The target is a PqqD family protein from Paracoccaceae.

Target sequence: MSYVVSPDCVACDVDGGLAILNLKTNLYFGLDEVGAEVWGLLKEPTSVPELAQSIASNFEVSQAECENDISRLLDEMAQNGLVVRA

Starting nanobody, numbered sequentially: QVQLVESGGGLVQAGGSLRLSCAASRSPSSLRKMGWYRQAPGKQRELVADIRRFGGTNYADSVKGRFTIARDNAKNTAYLQMNSLKPEDTAVYYCNAKNLVVDIDDLWGQGTQVTVSS

Modelled complex:
Amino acid sequence: MSYVVSPDCVACDVDGGLAILNLKTNLYFGLDEVGAEVWGLLKEPTSVPELAQSIASNFEVSQAECENDISRLLDEMAQNGLVVRA
Amino acid sequence: QVQLVESGGGLVQAGGSLRLSCAASRSPSSLRKMGWYRQAPGKQRELVADIRRFGGTNYADSVKGRFTIARDNAKNTAYLQMNSLKPEDTAVYYCNAKNLVVDIDDLWGQGTQVTVSS
Repeated sequence: MSYVVSPDCVACDVDGGLAILNLKTNLYFGLDEVGAEVWGLLKEPTSVPELAQSIASNFEVSQAECENDISRLLDEMAQNGLVVRA
Repeated sequence: QVQLVESGGGLVQAGGSLRLSCAASRSPSSLRKMGWYRQAPGKQRELVADIRRFGGTNYADSVKGRFTIARDNAKNTAYLQMNSLKPEDTAVYYCNAKNLVVDIDDLWGQGTQVTVSS
């Protein structure tokens, strides 16, 4: 299963992460540095295992735990309209 | 609605250990940072430790080497292991968590008392 960032969102860099505005809901979201990395990778359709591989290499976490954490983050982001399934 | 539930406080002699837990109730919200603050009588609330979603940690200088923070993201639970406790660690410890949605206020627990006798 792959995800991609929603076209209804605009993002800007902030210190230590990313701020995202969902233009349909007018809600702001804050992502930390790992979440900002995930957002950047999702500018192209990307699967959870591919995301986990990139994140695990940068942040000293196990691949399996990383996949679980990323999947939960993506579920929350999708519920808030930040990403869509591709 | 999401609440934070702390547990594990109590009375302990100096040199002893306690382990605090903080769990987010029933809501699967994506908590990007969890941690503890403490407030001793007559003092301002101060950060003790926090931990980001993917394990980055921060500690107050006064607890480095003695306290360890960890989190279980599947359970939205953070743990604070407090070793080599000193009387100056006596305080009410408050769990804090930052929600993914920035416009929502931080989550705070009700606080748990930690008392370290000399």

All structures and binding outcomes here come from computational prediction, and none has been measured.

## Trial 1: Asp103→Asn

After Asp103→Asn in CDR3, the binder is predicted to match the affinity of the starting design. Asp103 only grazes target Tyr28, whereas Asn rests against Leu27 and Tyr28 and hydrogen bonds to the Tyr28 backbone. These added contacts bring no evident gain, so the starting design remains the template, the best design so far.

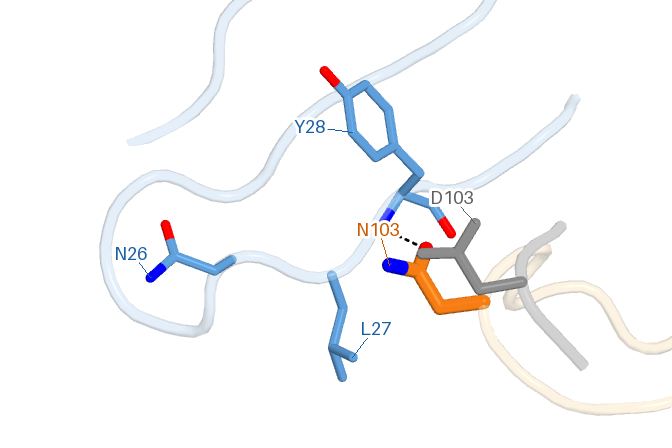
Asp103→Asn, with the old side chain in gray, the new one in orange and target Asn26, Leu27 and Tyr28 in blue. Here and below, any dashes link polar atoms that lie close in one sampled model; a bond that most other predictions lack is treated as absent in the text.

## Trial 2: Val102→Leu

Val102→Leu in CDR3 is expected to make the nanobody a tighter binder than the template. Both residues form a backbone hydrogen bond with target Tyr28 and contact Tyr28 and Phe29. Leucine also reaches Gly30, suggesting that the longer hydrophobic side chain covers this target strand better. Leu102 is carried forward.

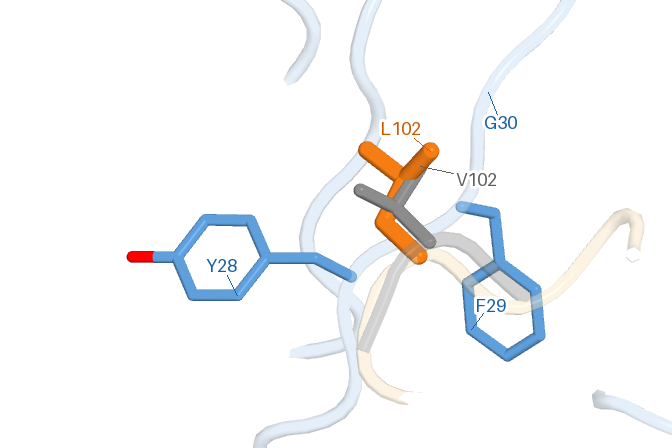
Val102→Leu beside target Tyr28, Phe29 and Gly30.

## Trial 3: Gly56→Arg

The Gly56→Arg substitution in CDR2 is predicted to leave the binder less able to bind. Glycine has no consistent target contact, while arginine forms a salt bridge with target Glu33, and binder Ser30 settles against target Glu76. These gains do not explain the loss; the loop may need glycine's backbone freedom. Gly56 stays.

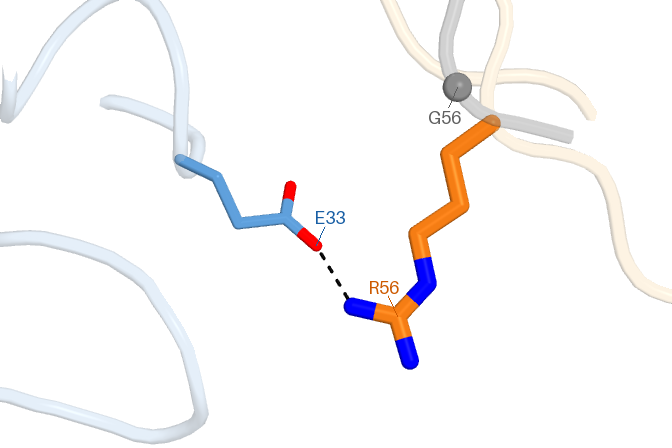
Gly56→Arg near target Glu33.

## Trial 4: Arg32→Asn

With Arg32→Asn in CDR1, the modelled binder appears to bind less tightly. Arginine lies against target Gly30, and asparagine replaces that packing with a hydrogen bond to the Gly30 backbone. The long side chain's packing may be worth more than a short polar contact. The template keeps Arg32.

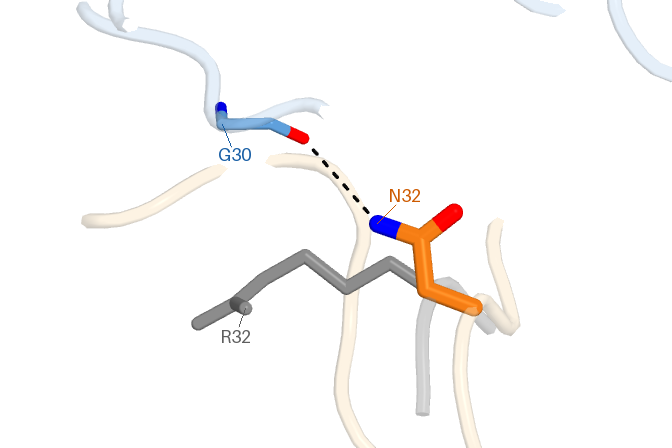
Arg32→Asn with target Gly30.

## Trial 5: Ser29→Tyr

The computed interface after Ser29→Tyr in CDR1 is plausibly less stable. Serine and tyrosine both merely brush target Glu76, so the ring adds bulk without finding a partner. The contacts give no clear cause for the loss, and Ser29 stays.

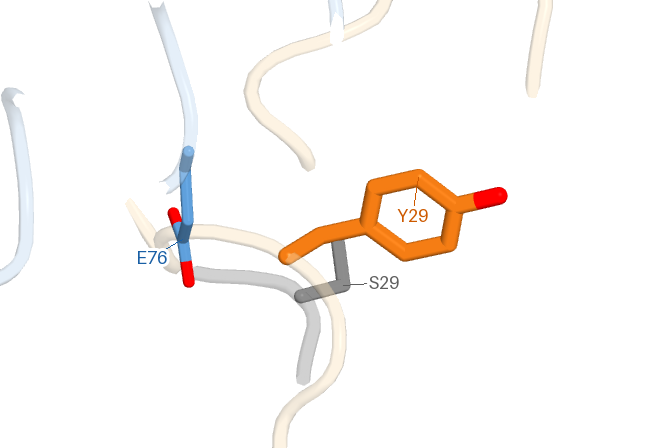
Ser29→Tyr near target Glu76.

## Trial 6: Ser30→Arg

With the template as the baseline, Ser30→Arg in CDR1 sharply lowers predicted affinity. Serine lightly touches target Glu76, but with arginine the binder cannot be placed reliably. A long, charged side chain may fit poorly beside this helix, despite the nearby acid. The substitution is dropped.

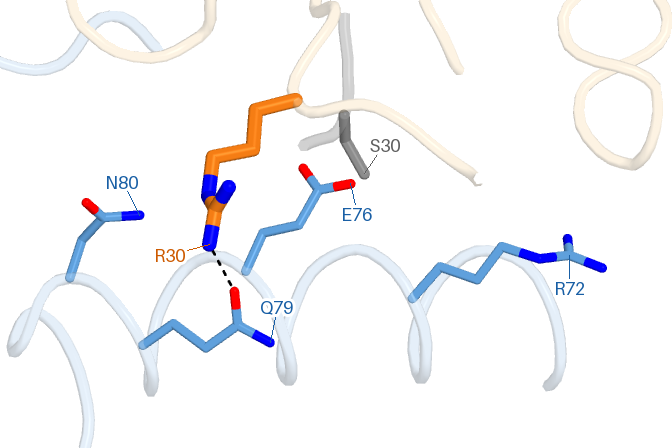
Ser30→Arg with target Arg72, Glu76, Gln79 and Asn80.

## Trial 7: Arg52→Ser

After Arg52→Ser in CDR2, the binder is expected to show about the same affinity as the template. Arginine sits against target Asp32; serine keeps that contact and adds a hydrogen bond. A positive charge therefore seems dispensable here, though the template retains Arg52.

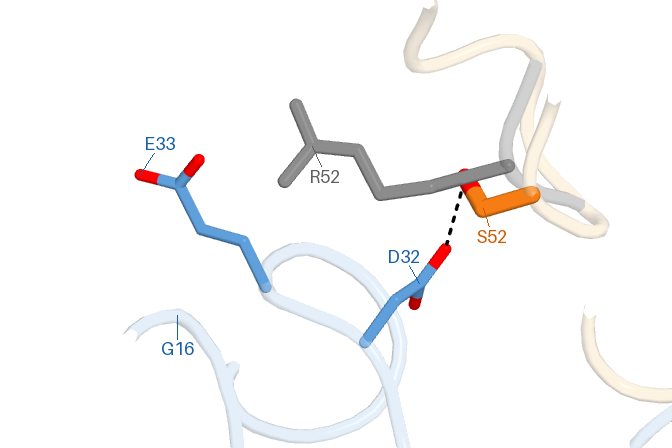
Arg52→Ser beside target Gly16, Asp32 and Glu33.

## Trial 8: Phe54→Leu

Phe54→Leu in CDR2 makes for a looser binder in the prediction. Phenylalanine contacts Val34, Asp69, Ile70 and Leu73 on the target's helices, whereas leucine keeps only Val34 and Asp69. The aromatic ring probably spans a hydrophobic patch that the smaller side chain cannot cover. Phe54 stays.

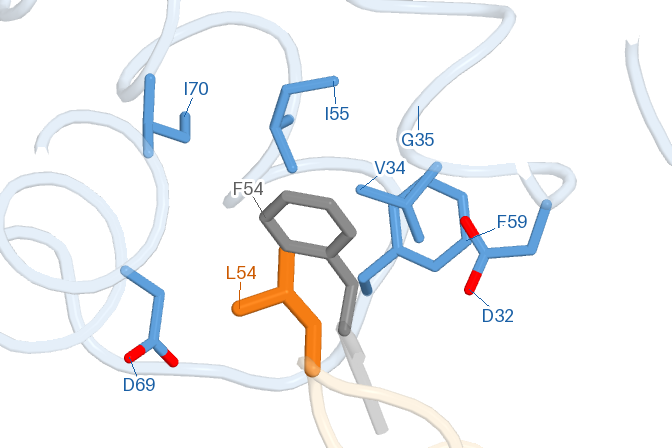
Phe54→Leu among target residues including Val34, Asp69 and Ile70.

## Trial 9: Val101→Asn

The Val101→Asn variant in CDR3 is predicted to be better able to bind the target. Either residue touches target Phe29, and the difference appears nearby: binder Asp103 now meets target Leu27 and hydrogen bonds to the Tyr28 backbone. Asparagine may help the loop settle along this strand. Asn101 joins Leu102 in the template.

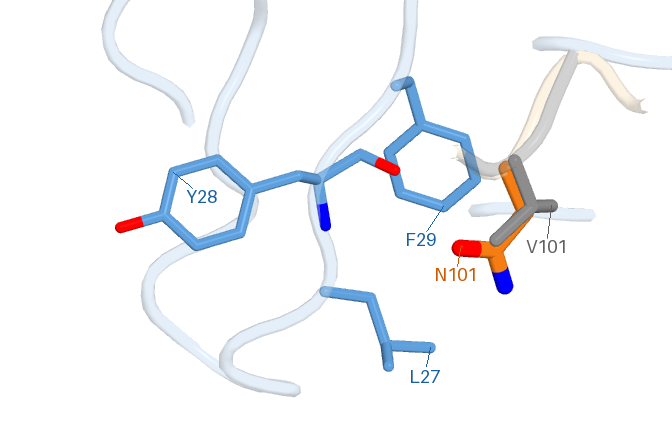
Val101→Asn with target Leu27, Tyr28 and Phe29.

## Trial 10: Leu100→Glu

With Leu100→Glu in CDR3, the modelled binder appears to bind far less tightly. Leucine leans on target Phe29 and pairs its backbone with that of Gly30, while the glutamate variant has no dependable binding arrangement. Placing a charge against this largely hydrophobic surface is probably costly. The template is unchanged.

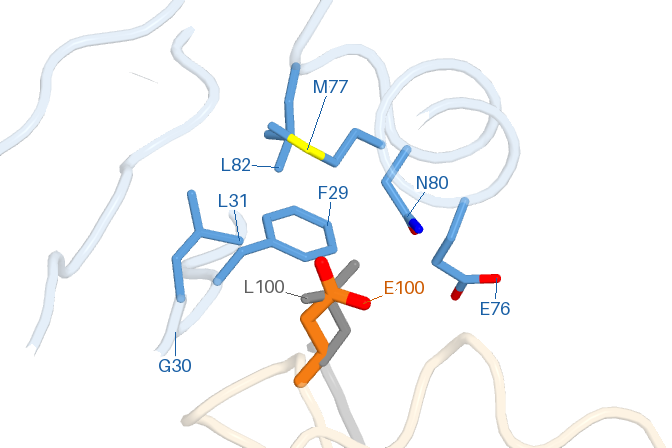
Leu100→Glu among target residues including Phe29, Gly30, Leu31 and Met77.

## Trial 11: Ser29→Ala

The predicted interface after Ser29→Ala in CDR1 is plausibly as stable as before. In the current template serine contacts target Glu76, whereas alanine touches Arg72 on the same helix. Together with the tyrosine result, this suggests that small size matters more than the hydroxyl. Ser29 is retained.

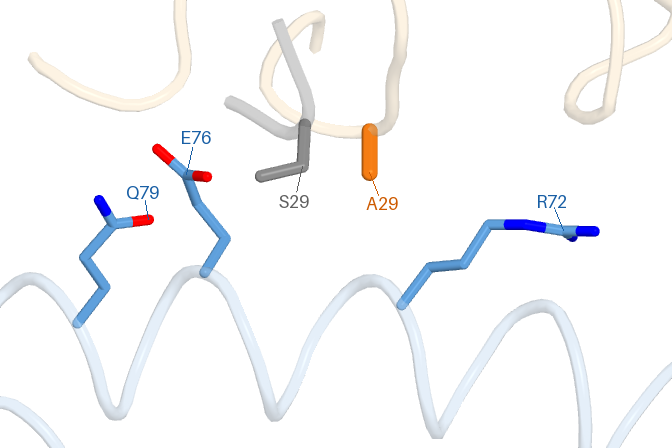
Ser29→Ala near target Arg72, Glu76 and Gln79.

## Trial 12: Leu102→Asn

Relative to the template, Leu102→Asn in CDR3 greatly lowers computed affinity. Asparagine preserves the backbone hydrogen bond to target Tyr28 and contact with Tyr28 and Phe29, but loses Gly30. A polar amide is presumably a poor replacement for hydrocarbon beside two aromatic residues. Leu102 stays.

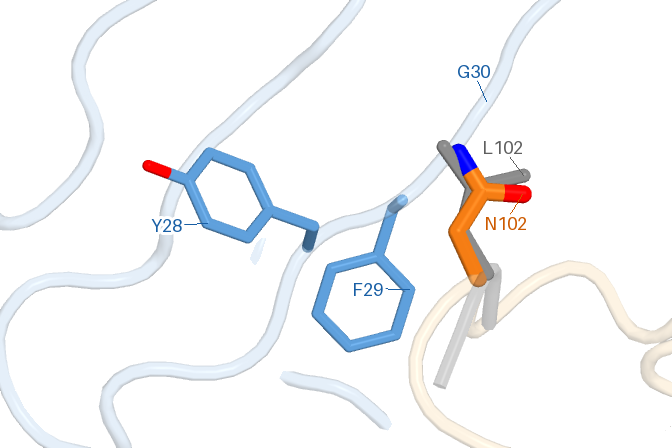
Leu102→Asn beside target Tyr28, Phe29 and Gly30.

## Trial 13: Asn101→Pro

After Asn101→Pro in CDR3, the binder is predicted to show a large loss in affinity. Asparagine contacts target Phe29, but the proline variant cannot be positioned with confidence. Proline's constrained backbone may disturb the hydrogen bonds that binder residues 100 and 102 make with the target strand. Asn101 is kept.

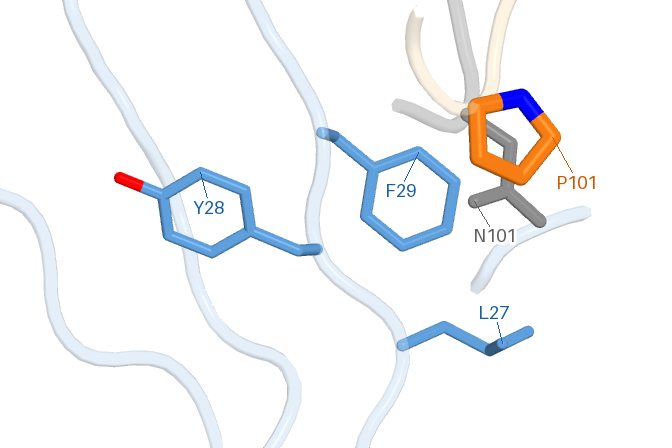
Asn101→Pro with target Leu27, Tyr28 and Phe29.

## Trial 14: Arg32→Gly

Arg32→Gly in CDR1 is expected to give a much looser binder than the template. The contact with target Gly30 disappears, and binder Leu100 shifts from target Phe29 to Glu76. Arginine may thus support the placement of CDR3 as well as touching the target itself. Arg32 stays.

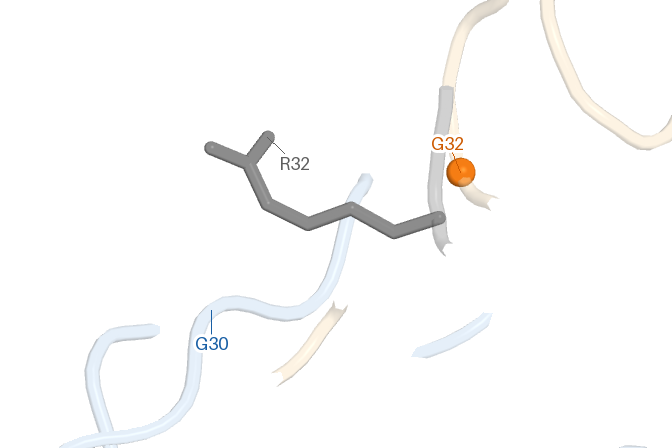
Arg32→Gly near target Gly30.

## Trial 15: Asn101→Leu

The Asn101→Leu substitution is predicted to leave the binder far less able to bind. Leucine keeps target Phe29 and adds Leu27, but binder Asp103 loses both its Leu27 contact and its hydrogen bond to the Tyr28 backbone. Binder Arg53 also parts from target Leu73. These losses seem to outweigh the local gain, and the substitution is dropped.

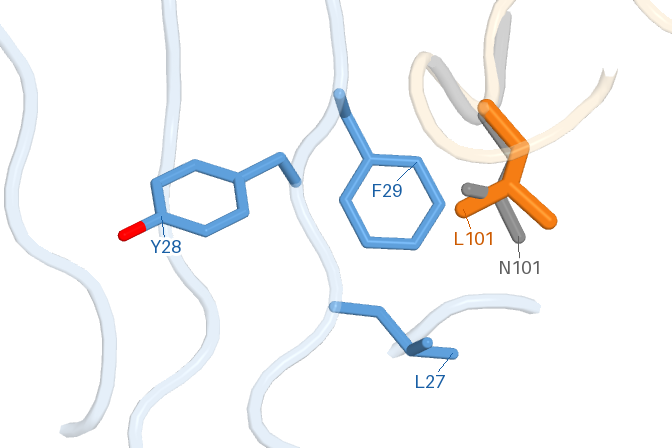
Asn101→Leu beside target Leu27, Tyr28 and Phe29.

## Trial 16: Leu100→Phe

With Leu100→Phe in CDR3, the modelled binder appears to bind much more tightly. Phenylalanine keeps the contact with target Phe29 and the backbone hydrogen bond to Gly30, and adds packing against Gly30, Leu31, Leu73, Glu76, Met77 and Leu82. Binder Ser30 also gains a hydrogen bond to target Glu76. The ring probably fills a mostly hydrophobic pocket between strand and helix, which would also account for glutamate's poor showing. Phe100 enters the template.

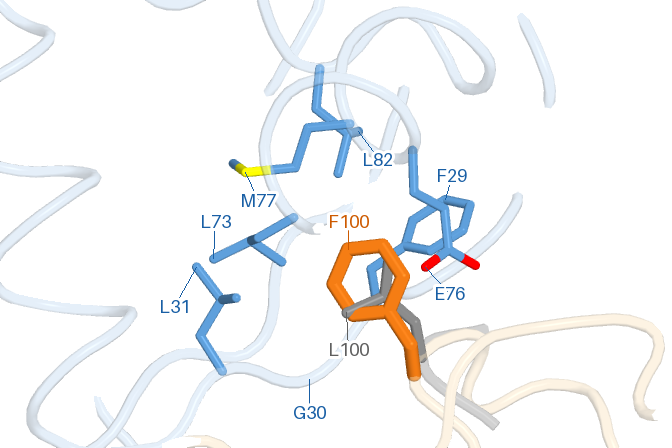
Leu100→Phe among target Phe29, Gly30, Leu31, Leu73, Glu76, Met77 and Leu82.

## Trial 17: Asn101→Leu

The computed interface after Asn101→Leu, now made alongside Phe100, is plausibly as stable as the template's. Leucine again adds target Leu27 to the Phe29 contact, this time without losses elsewhere. Phe100 may anchor CDR3 well enough to tolerate a previously costly substitution. The template keeps Asn101.

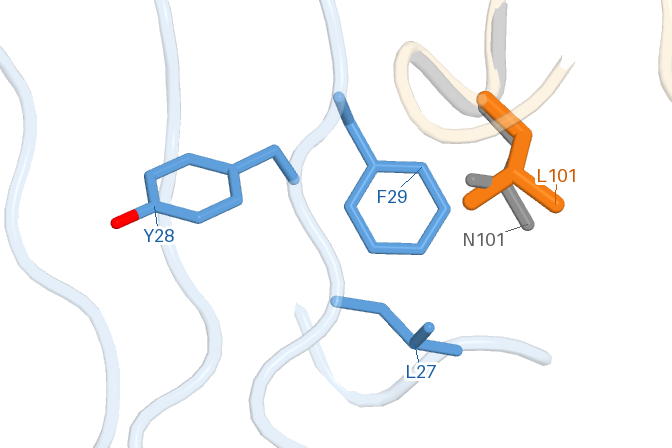
Asn101→Leu with target Leu27, Tyr28 and Phe29.

## The best design

The best design combines Leu100→Phe/Val101→Asn/Val102→Leu, all in CDR3. It is predicted to bind far better than the starting nanobody, and its interface is modelled with confidence.

Final sequence: QVQLVESGGGLVQAGGSLRLSCAASRSPSSLRKMGWYRQAPGKQRELVADIRRFGGTNYADSVKGRFTIARDNAKNTAYLQMNSLKPEDTAVYYCNAKNFNLDIDDLWGQGTQVTVSS

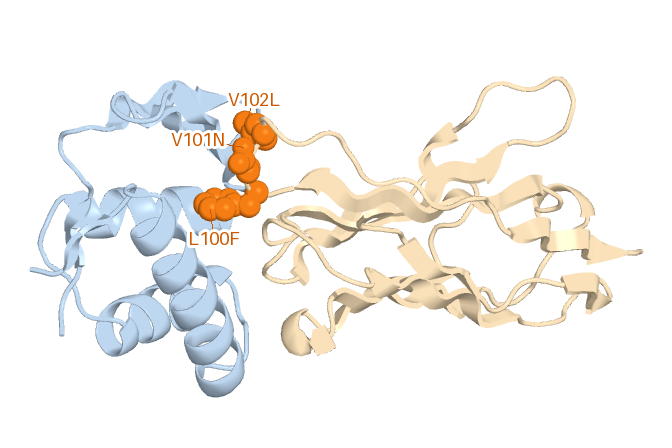
The final complex, with the target in pale blue, the binder in pale orange and the side chains that differ from the start as orange spheres.

## What the target wants

The predictions favor a CDR3 that runs along the target strand from Leu27 to Gly30, held by backbone hydrogen bonds from binder positions 100 and 102. Position 100 does best with an aromatic ring reaching target Leu31, Leu73, Met77 and Leu82, and position 102 with a hydrophobic leucine. Asparagine is favored at 101, apparently helping binder Asp103 engage the strand, although leucine does as well once Phe100 is present.

Elsewhere on the binder, the predictions favor aromatic Phe54 against the target's helices, the long Arg32 side chain against target Gly30, and small residues at 29 and 30 beside target Glu76. Serine at 52 and asparagine at 103 are tolerated in the templates where they are tried.

The predictions argue against a negative charge at 100, proline at 101, a polar side chain at 102, smaller residues at 32 or 54, and bulky replacements at 29, 30 or 56, even where a salt bridge is on offer.